Scientist: The target is an FeS cluster biogenesis domain-containing protein from Magnetospirillum, and the binder is a nanobody, each numbered sequentially along its chain.

Target: MLTITDKAVSVLSSLCAEQAASLRISVNAGSCSGIQYDMSLEDEPADNDEVLTFGALKVLVDPPSTMWLTGVKVDYVDEGEGAGFKFENPAQAKKCACTGKCG

Starting design: QVQLVESGGGLVQAGDSLRLACAASGITLSSYNVGWFRQAPGKEREYIARIFYDGSLTYYADSVKGRYTISRDNAKNTAYLQMNSLKPEDTANYYCAAQNKRSIGAYEHNYAYWGQGTQVTVSS

The two are predicted to dock like this:
């Protein structure tokens, strides 16, 4: 299941509140570049979205992305000179995704 | 028609500073996050910095953290990249790009508008 650290929840909740929106996280797992994690702000869930709640943060996940987010951790790195969102996945991304086969 | 135009590049010596500007037309930058990318010869394009539409959040890649500062002046419809303590490894073509404030992903495909680039060359 997707986890989001308290720090990341705080930052993302603030962004969503400023725009009166919910957070969408989506995964492009078929890319030749490997797994890509996208985030966007959206007003309304789609009919088939899974809605996850982390404190005040609502997260929308489309059905194809749900399986790719298991075990993923979203953190916000706020160290010294800069800050950013970090996606950590203990399982390594598949390098051969664009062929549909690994190896 | 949307245009992003970078300026401020040039040839400098190691240790010098440069300030790049990204002037926008055809869009109002206050509705866009602005990112900077760079591409050194023979390398893939690198995402190096982003500033959110209202200046509330910034991101820097580890390779530039502490040396570069991104900023914006929404009244001038312009974003800036201040580059300090430049090294020869910073030699690259630098691109600014804009993404809608609702698109907060950090990949190249998340950016709808791109400048043509400005060359920065750092000699030792």
């Amino acid at each position: 299941m997707l986890t989001i650290t308290d720090k990341a929840v705080s930052v993302l909740s603030s962004l969503c509140a400023e725009q009166a929106a919910s957070l969408r996280i989506s995964v492009n797992a078929g890319s030749c570049s490997g797994i890509q994690y996208d985030m966007s702000l959206e007003d309304e869930p789609a009919d088939n979205d899974e809605v996850l709640t982390f404190g005040a943060l609502k997260v929308l996940v489309d059905p194809p992305s749900t399986m790719w987010l298991t075990g993923v951790k979203v953190d916000y790195v706020d160290e010294g000179e800069g800050a950013g969102f970090k996606f950590e996945n203990p399982a390594q991304a598949k390098k051969c995704a664009c062929t549909g086969k690994c190896g | 028609q949307v245009q992003l135009v970078e300026s401020g590049g040039g040839l400098v010596q190691a240790g010098d500073s440069l300030r790049l500007a990204c002037a926008a037309s055809g869009i109002t930058l206050s509705s866009y996050n602005v990112g900077w990318f760079r591409q050194a010869p023979g390398k893939e394009r690198e995402y190096i910095a982003r500033i959110f539409y209202d200046g509330s959040l910034t991101y820097y890649a580890d390779s530039v953290k502490g040396r570069y500062t991104i900023s914006r002046d929404n009244a001038k419809n312009t974003a800036y990249l201040q580059m300090n303590s430049l090294k020869p490894e910073d030699t690259a073509n630098y691109y600014c790009a804009a993404q809608n404030k609702r698109s907060i992903g950090a990949y190249e495909h998340n950016y709808a508008y791109w400048g043509q680039g400005t060359q920065v060359t750092v000699s030792s």

How does it sit?

Colleague: The binder's CDR3 pairs backbone to backbone with target strand residues Met39 and Leu41, while its CDR2 rests against the helix carrying Leu15 and Glu18. All structures and binding effects here are computed estimates, unconfirmed by experiment.

Scientist: What does I104M do in CDR3?

Colleague: It is predicted to be harmless, with no real gain, so isoleucine stays. Methionine keeps the backbone hydrogen bond to target Met39 and also reaches Leu15 and Leu41, but binder Lys101 loses its bond to target Gln19.

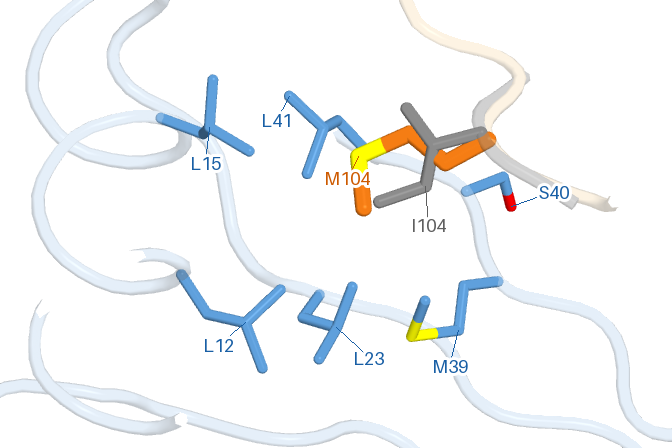
I104M near target Leu15, Met39 and Leu41, with the old side chain gray, the new one orange and target residues blue. Throughout, dashed lines are the polar contacts of just the one model drawn; the discussion ignores those that don't recur across predictions.

Scientist: And R102G with Y107F, both in CDR3?

Colleague: The pair is predicted to weaken binding greatly, and no reliable pose emerges. Glycine removes the side chain that bonds to target Gln19 and Asp43, and phenylalanine lacks the hydroxyl for bonding to target Tyr37's backbone. Either loss could matter.

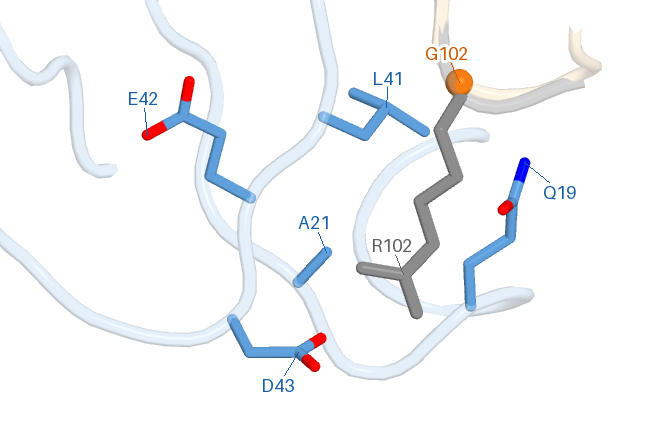
R102G, laid onto the earlier pose, near target Gln19, Leu41 and Asp43.

Scientist: What about G105T in the same loop?

Colleague: It is expected to enhance affinity greatly and becomes the running best. Glycine offers only a backbone bond to target Met39. Threonine keeps that, adds a side-chain hydrogen bond to the same backbone, and nestles against Asp38, Met39 and Phe87. Binder Ile104 gains contacts too, suggesting a better-seated loop.

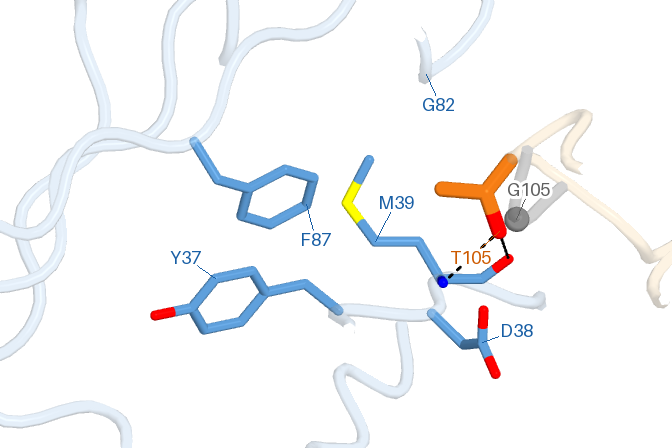
G105T beside target Asp38, Met39 and Phe87.

Scientist: How do F52Q in CDR2 and A106G in CDR3 fare together?

Colleague: The predicted effect is negative. Binder Phe52 leans on target Leu15, which glutamine only grazes, and neither residue at 106 makes steady contact. Lost hydrophobic packing is a plausible cause, though this trial cannot separate the mutations.

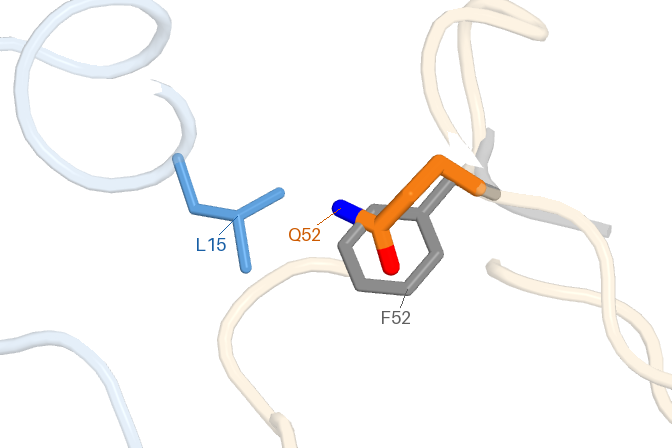
F52Q beside target Leu15.

Scientist: What does H109R bring to CDR3?

Colleague: It is predicted to be harmless but no improvement, so histidine stays. Both hydrogen-bond to target Gln36, and arginine turns the hydrogen bond with Asp38 into a salt bridge. Either polar arrangement seems adequate.

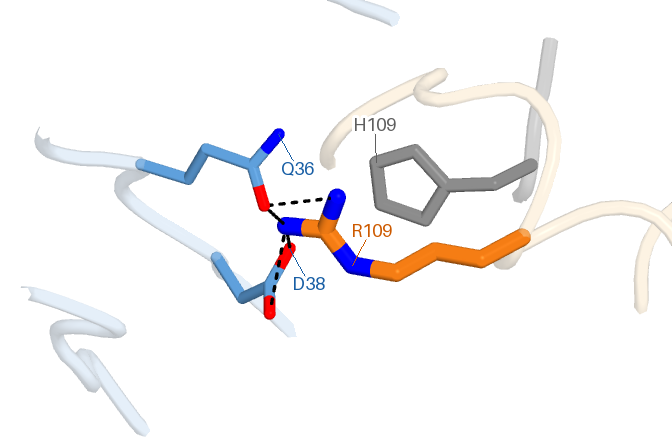
H109R beside target Gln36 and Asp38.

Scientist: And D54N in CDR2?

Colleague: That is predicted to strengthen binding, and it joins the running best. Aspartate puts a negative charge near target Glu18. Asparagine, similar in size but neutral, hydrogen-bonds to it instead, probably turning repulsion into attraction.

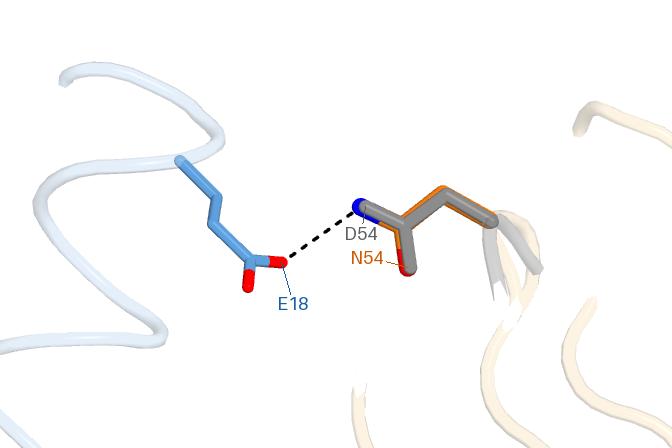
D54N beside target Glu18.

Scientist: What happens with K101L and I104F in CDR3?

Colleague: Together they are predicted to be very harmful. Leucine still touches target Gln19 but loses lysine's backbone bond to it. Phenylalanine trades target Leu15 and Phe85 for Leu12 and Leu23, the pose shifts, and binder Thr105 loses its backbone pairing with target Met39. The ring may be too bulky, but neither mutation is isolated.

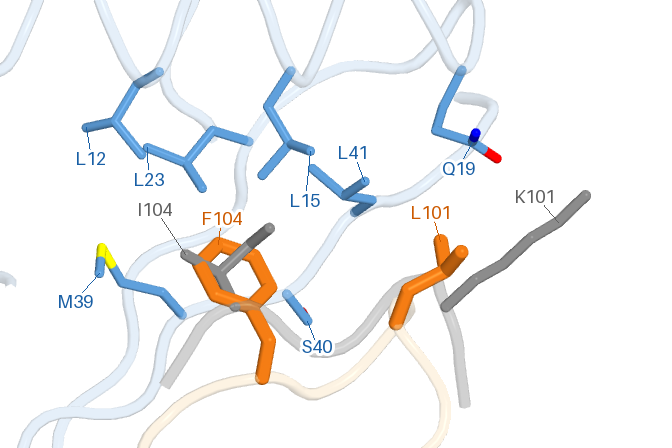
I104F and K101L near target Leu12, Leu15, Gln19, Leu23 and Met39.

Scientist: How about I104L?

Colleague: It is expected to reduce affinity. Leucine retains target Leu15, Met39 and Leu41 but loses Ser40 and Phe85. Isoleucine branches closer to the backbone, a shape that may fit this hydrophobic pocket better.

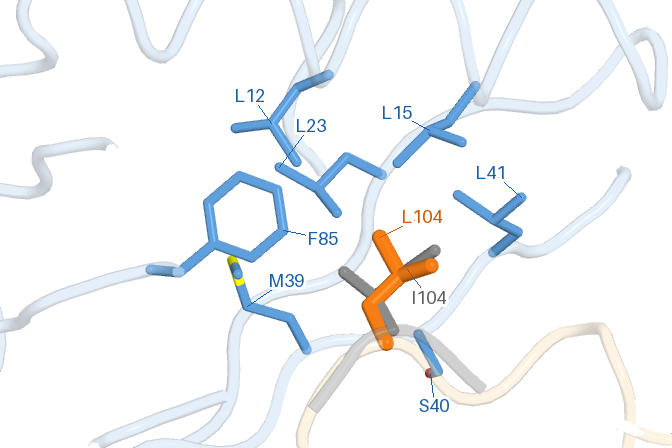
I104L among target Leu15, Met39, Ser40, Leu41 and Phe85.

Scientist: And N54D combined with I104L?

Colleague: This pair is predicted to weaken binding. Aspartate again faces target Glu18 with a like charge in place of a hydrogen bond, and leucine again misses Ser40 and Phe85. Both agree with the single-mutation trials.

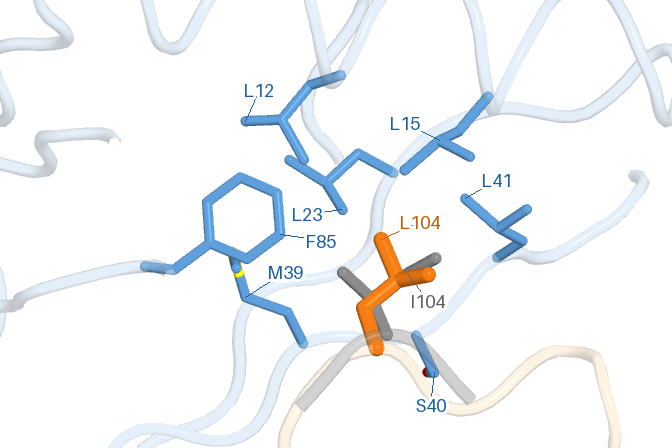
I104L near target Met39, Ser40, Leu41 and Phe85.

Scientist: What of Y59H in CDR2 with A106G?

Colleague: The predicted effect is positive, and both enter the running best. Histidine keeps tyrosine's contacts with target Ala83 and Gly84, reaches Tyr76, and hydrogen-bonds to Val77's backbone. Unlike alanine, binder Gly106 now pairs with target Gly82's backbone. Both engage the same target loop, and neither can take sole credit.

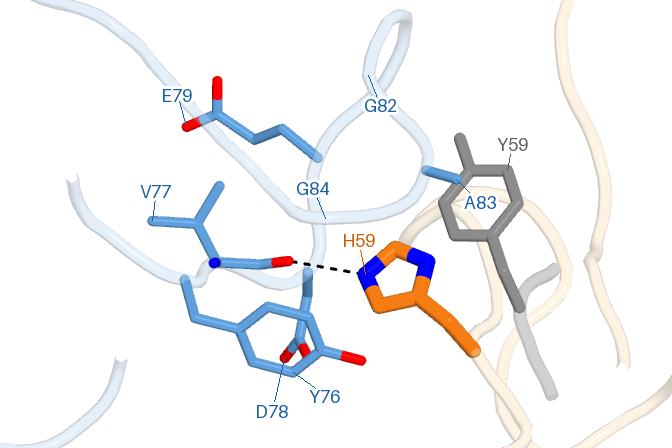
Y59H near target Tyr76, Val77, Ala83 and Gly84.

Scientist: What does R50L do in CDR2?

Colleague: It is predicted to be very harmful. Both residues touch target Ala83, so the direct contact explains little. The cost may be indirect: binder His59 loses its bond to target Val77, and binder Asp62 approaches the like-charged target Glu79.

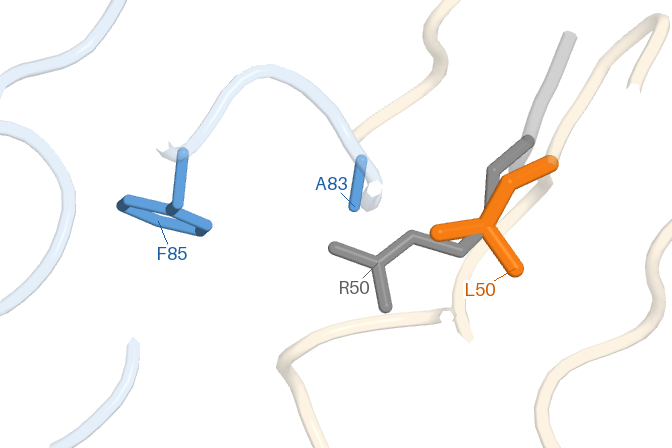
R50L near target Ala83 and Phe85.

Scientist: And R102Y?

Colleague: That is expected to reduce affinity sharply. Tyrosine preserves the backbone pairing with target Leu41 and touches Gln19, but loses arginine's hydrogen bond to Gln19 and salt bridge with Asp43. Packing apparently cannot replace those polar links.

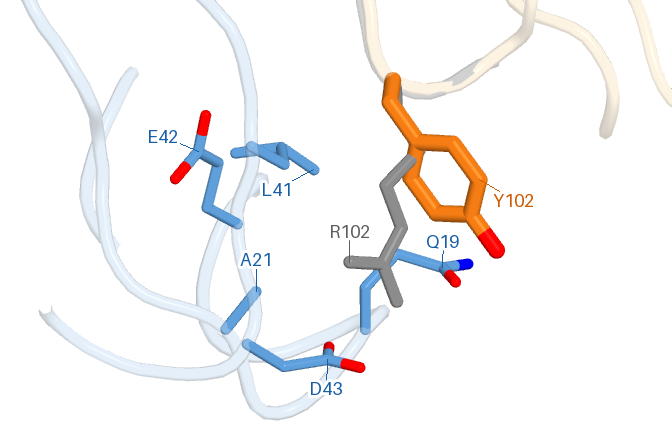
R102Y near target Gln19, Leu41 and Asp43.

Scientist: What about Y107A?

Colleague: The predicted effect is neutral, and tyrosine stays. By now the ring lies against target Glu81 and Gly82, whereas alanine makes no lasting contact, so that surface packing seems to contribute little.

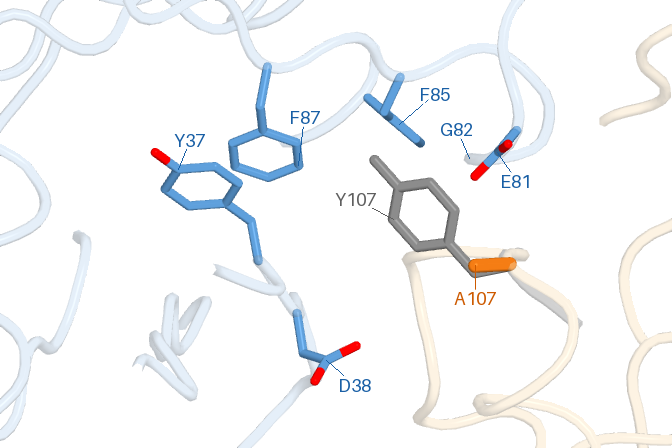
Y107A near target Glu81 and Gly82.

Scientist: How does I104H fare?

Colleague: It is predicted to weaken binding severely, leaving no dependable pose. Isoleucine sits among target Leu15, Leu23, Met39, Leu41 and Phe85, and a polar ring probably suits those greasy surroundings poorly.

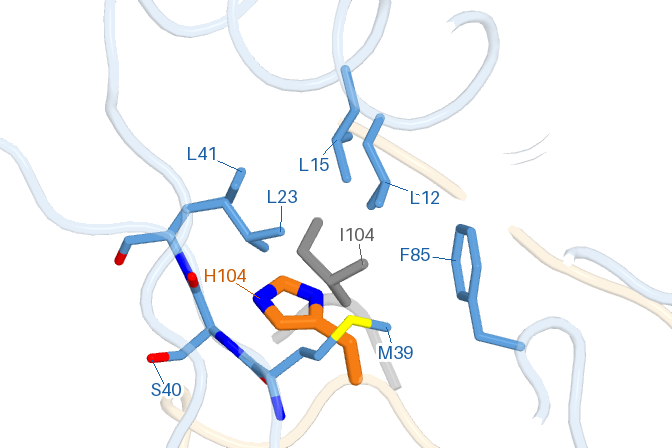
I104H among target Leu15, Leu23, Met39, Leu41 and Phe85.

Scientist: And N54K?

Colleague: The predicted effect is strongly negative. Despite its opposite charge, lysine hardly reaches target Glu18. Asparagine's hydrogen bond disappears, as does the one from binder Ser56. Bonding geometry seems to matter more than a positive charge.

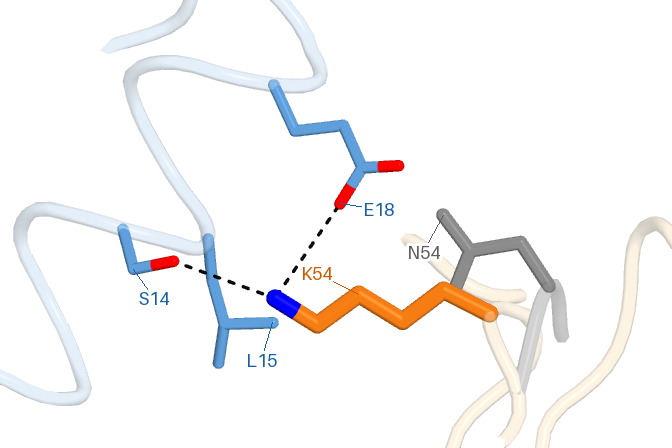
N54K near target Ser14, Leu15 and Glu18.

Scientist: What does T105L do?

Colleague: It is expected to reduce affinity greatly. Leucine adds contact with target Phe85 but loses threonine's hydrogen bonds to Met39, and binder Gly106 unpairs from target Gly82. The larger side chain may pry the backbones apart.

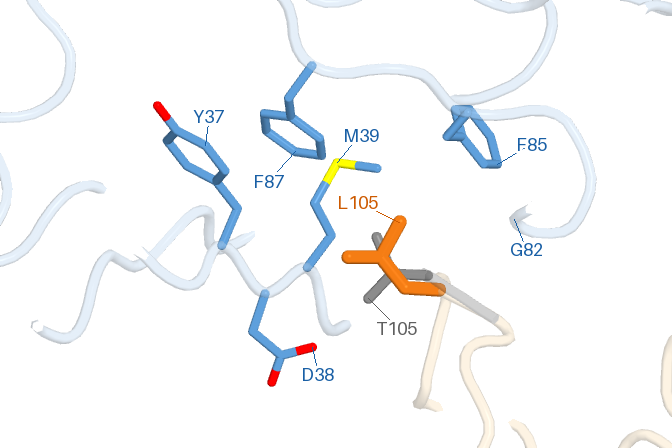
T105L near target Asp38, Met39, Phe85 and Phe87.

Scientist: And R102Q?

Colleague: It is predicted to be very harmful. Glutamine holds on to target Leu41 but bonds to neither Gln19 nor Asp43. As with tyrosine, arginine's long reach and positive charge appear to be what is missing.

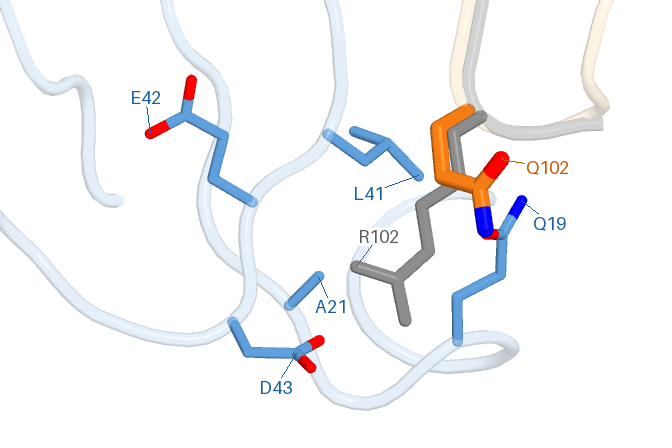
R102Q near target Gln19, Leu41 and Asp43.

Scientist: Which design comes out best overall?

Colleague: The one carrying D54N, Y59H, G105T and A106G. It has a confidently modelled interface and is predicted to bind far better than the start.

Final design: QVQLVESGGGLVQAGDSLRLACAASGITLSSYNVGWFRQAPGKEREYIARIFYNGSLTHYADSVKGRYTISRDNAKNTAYLQMNSLKPEDTANYYCAAQNKRSITGYEHNYAYWGQGTQVTVSS

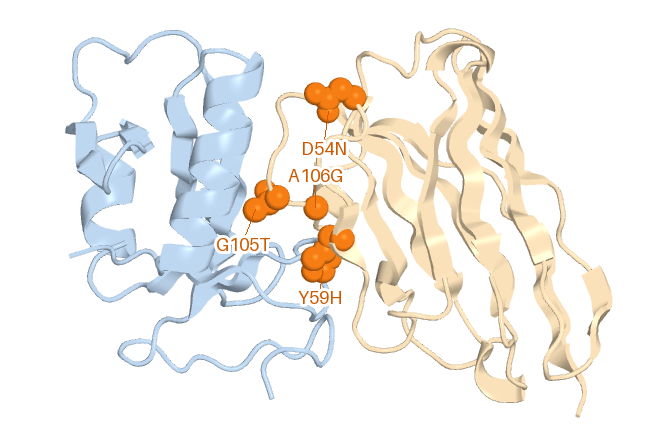
The final complex, with the target pale blue, the binder pale orange and the side chains that differ from the start as orange spheres.

Scientist: So what does this target want from a binder?

Colleague: The predictions favor a CDR3 paired with the target's Met39 to Leu41 strand. On the binder, that means arginine at 102 to reach target Gln19 and Asp43, isoleucine at 104 for the hydrophobic pocket, and a small, hydrogen-bonding threonine at 105. In CDR2 they favor neutral asparagine at 54 opposite target Glu18, arginine at 50, and probably phenylalanine at 52. Binder His59 and Gly106 are favored as a pair, while 107 tolerates alanine and 109 tolerates arginine.

They argue against losing the positive charge at 102, placing leucine at 50 or 105, and putting aspartate or lysine at 54. At 104, methionine is tolerated in the starting design, but leucine, histidine and probably phenylalanine are best avoided.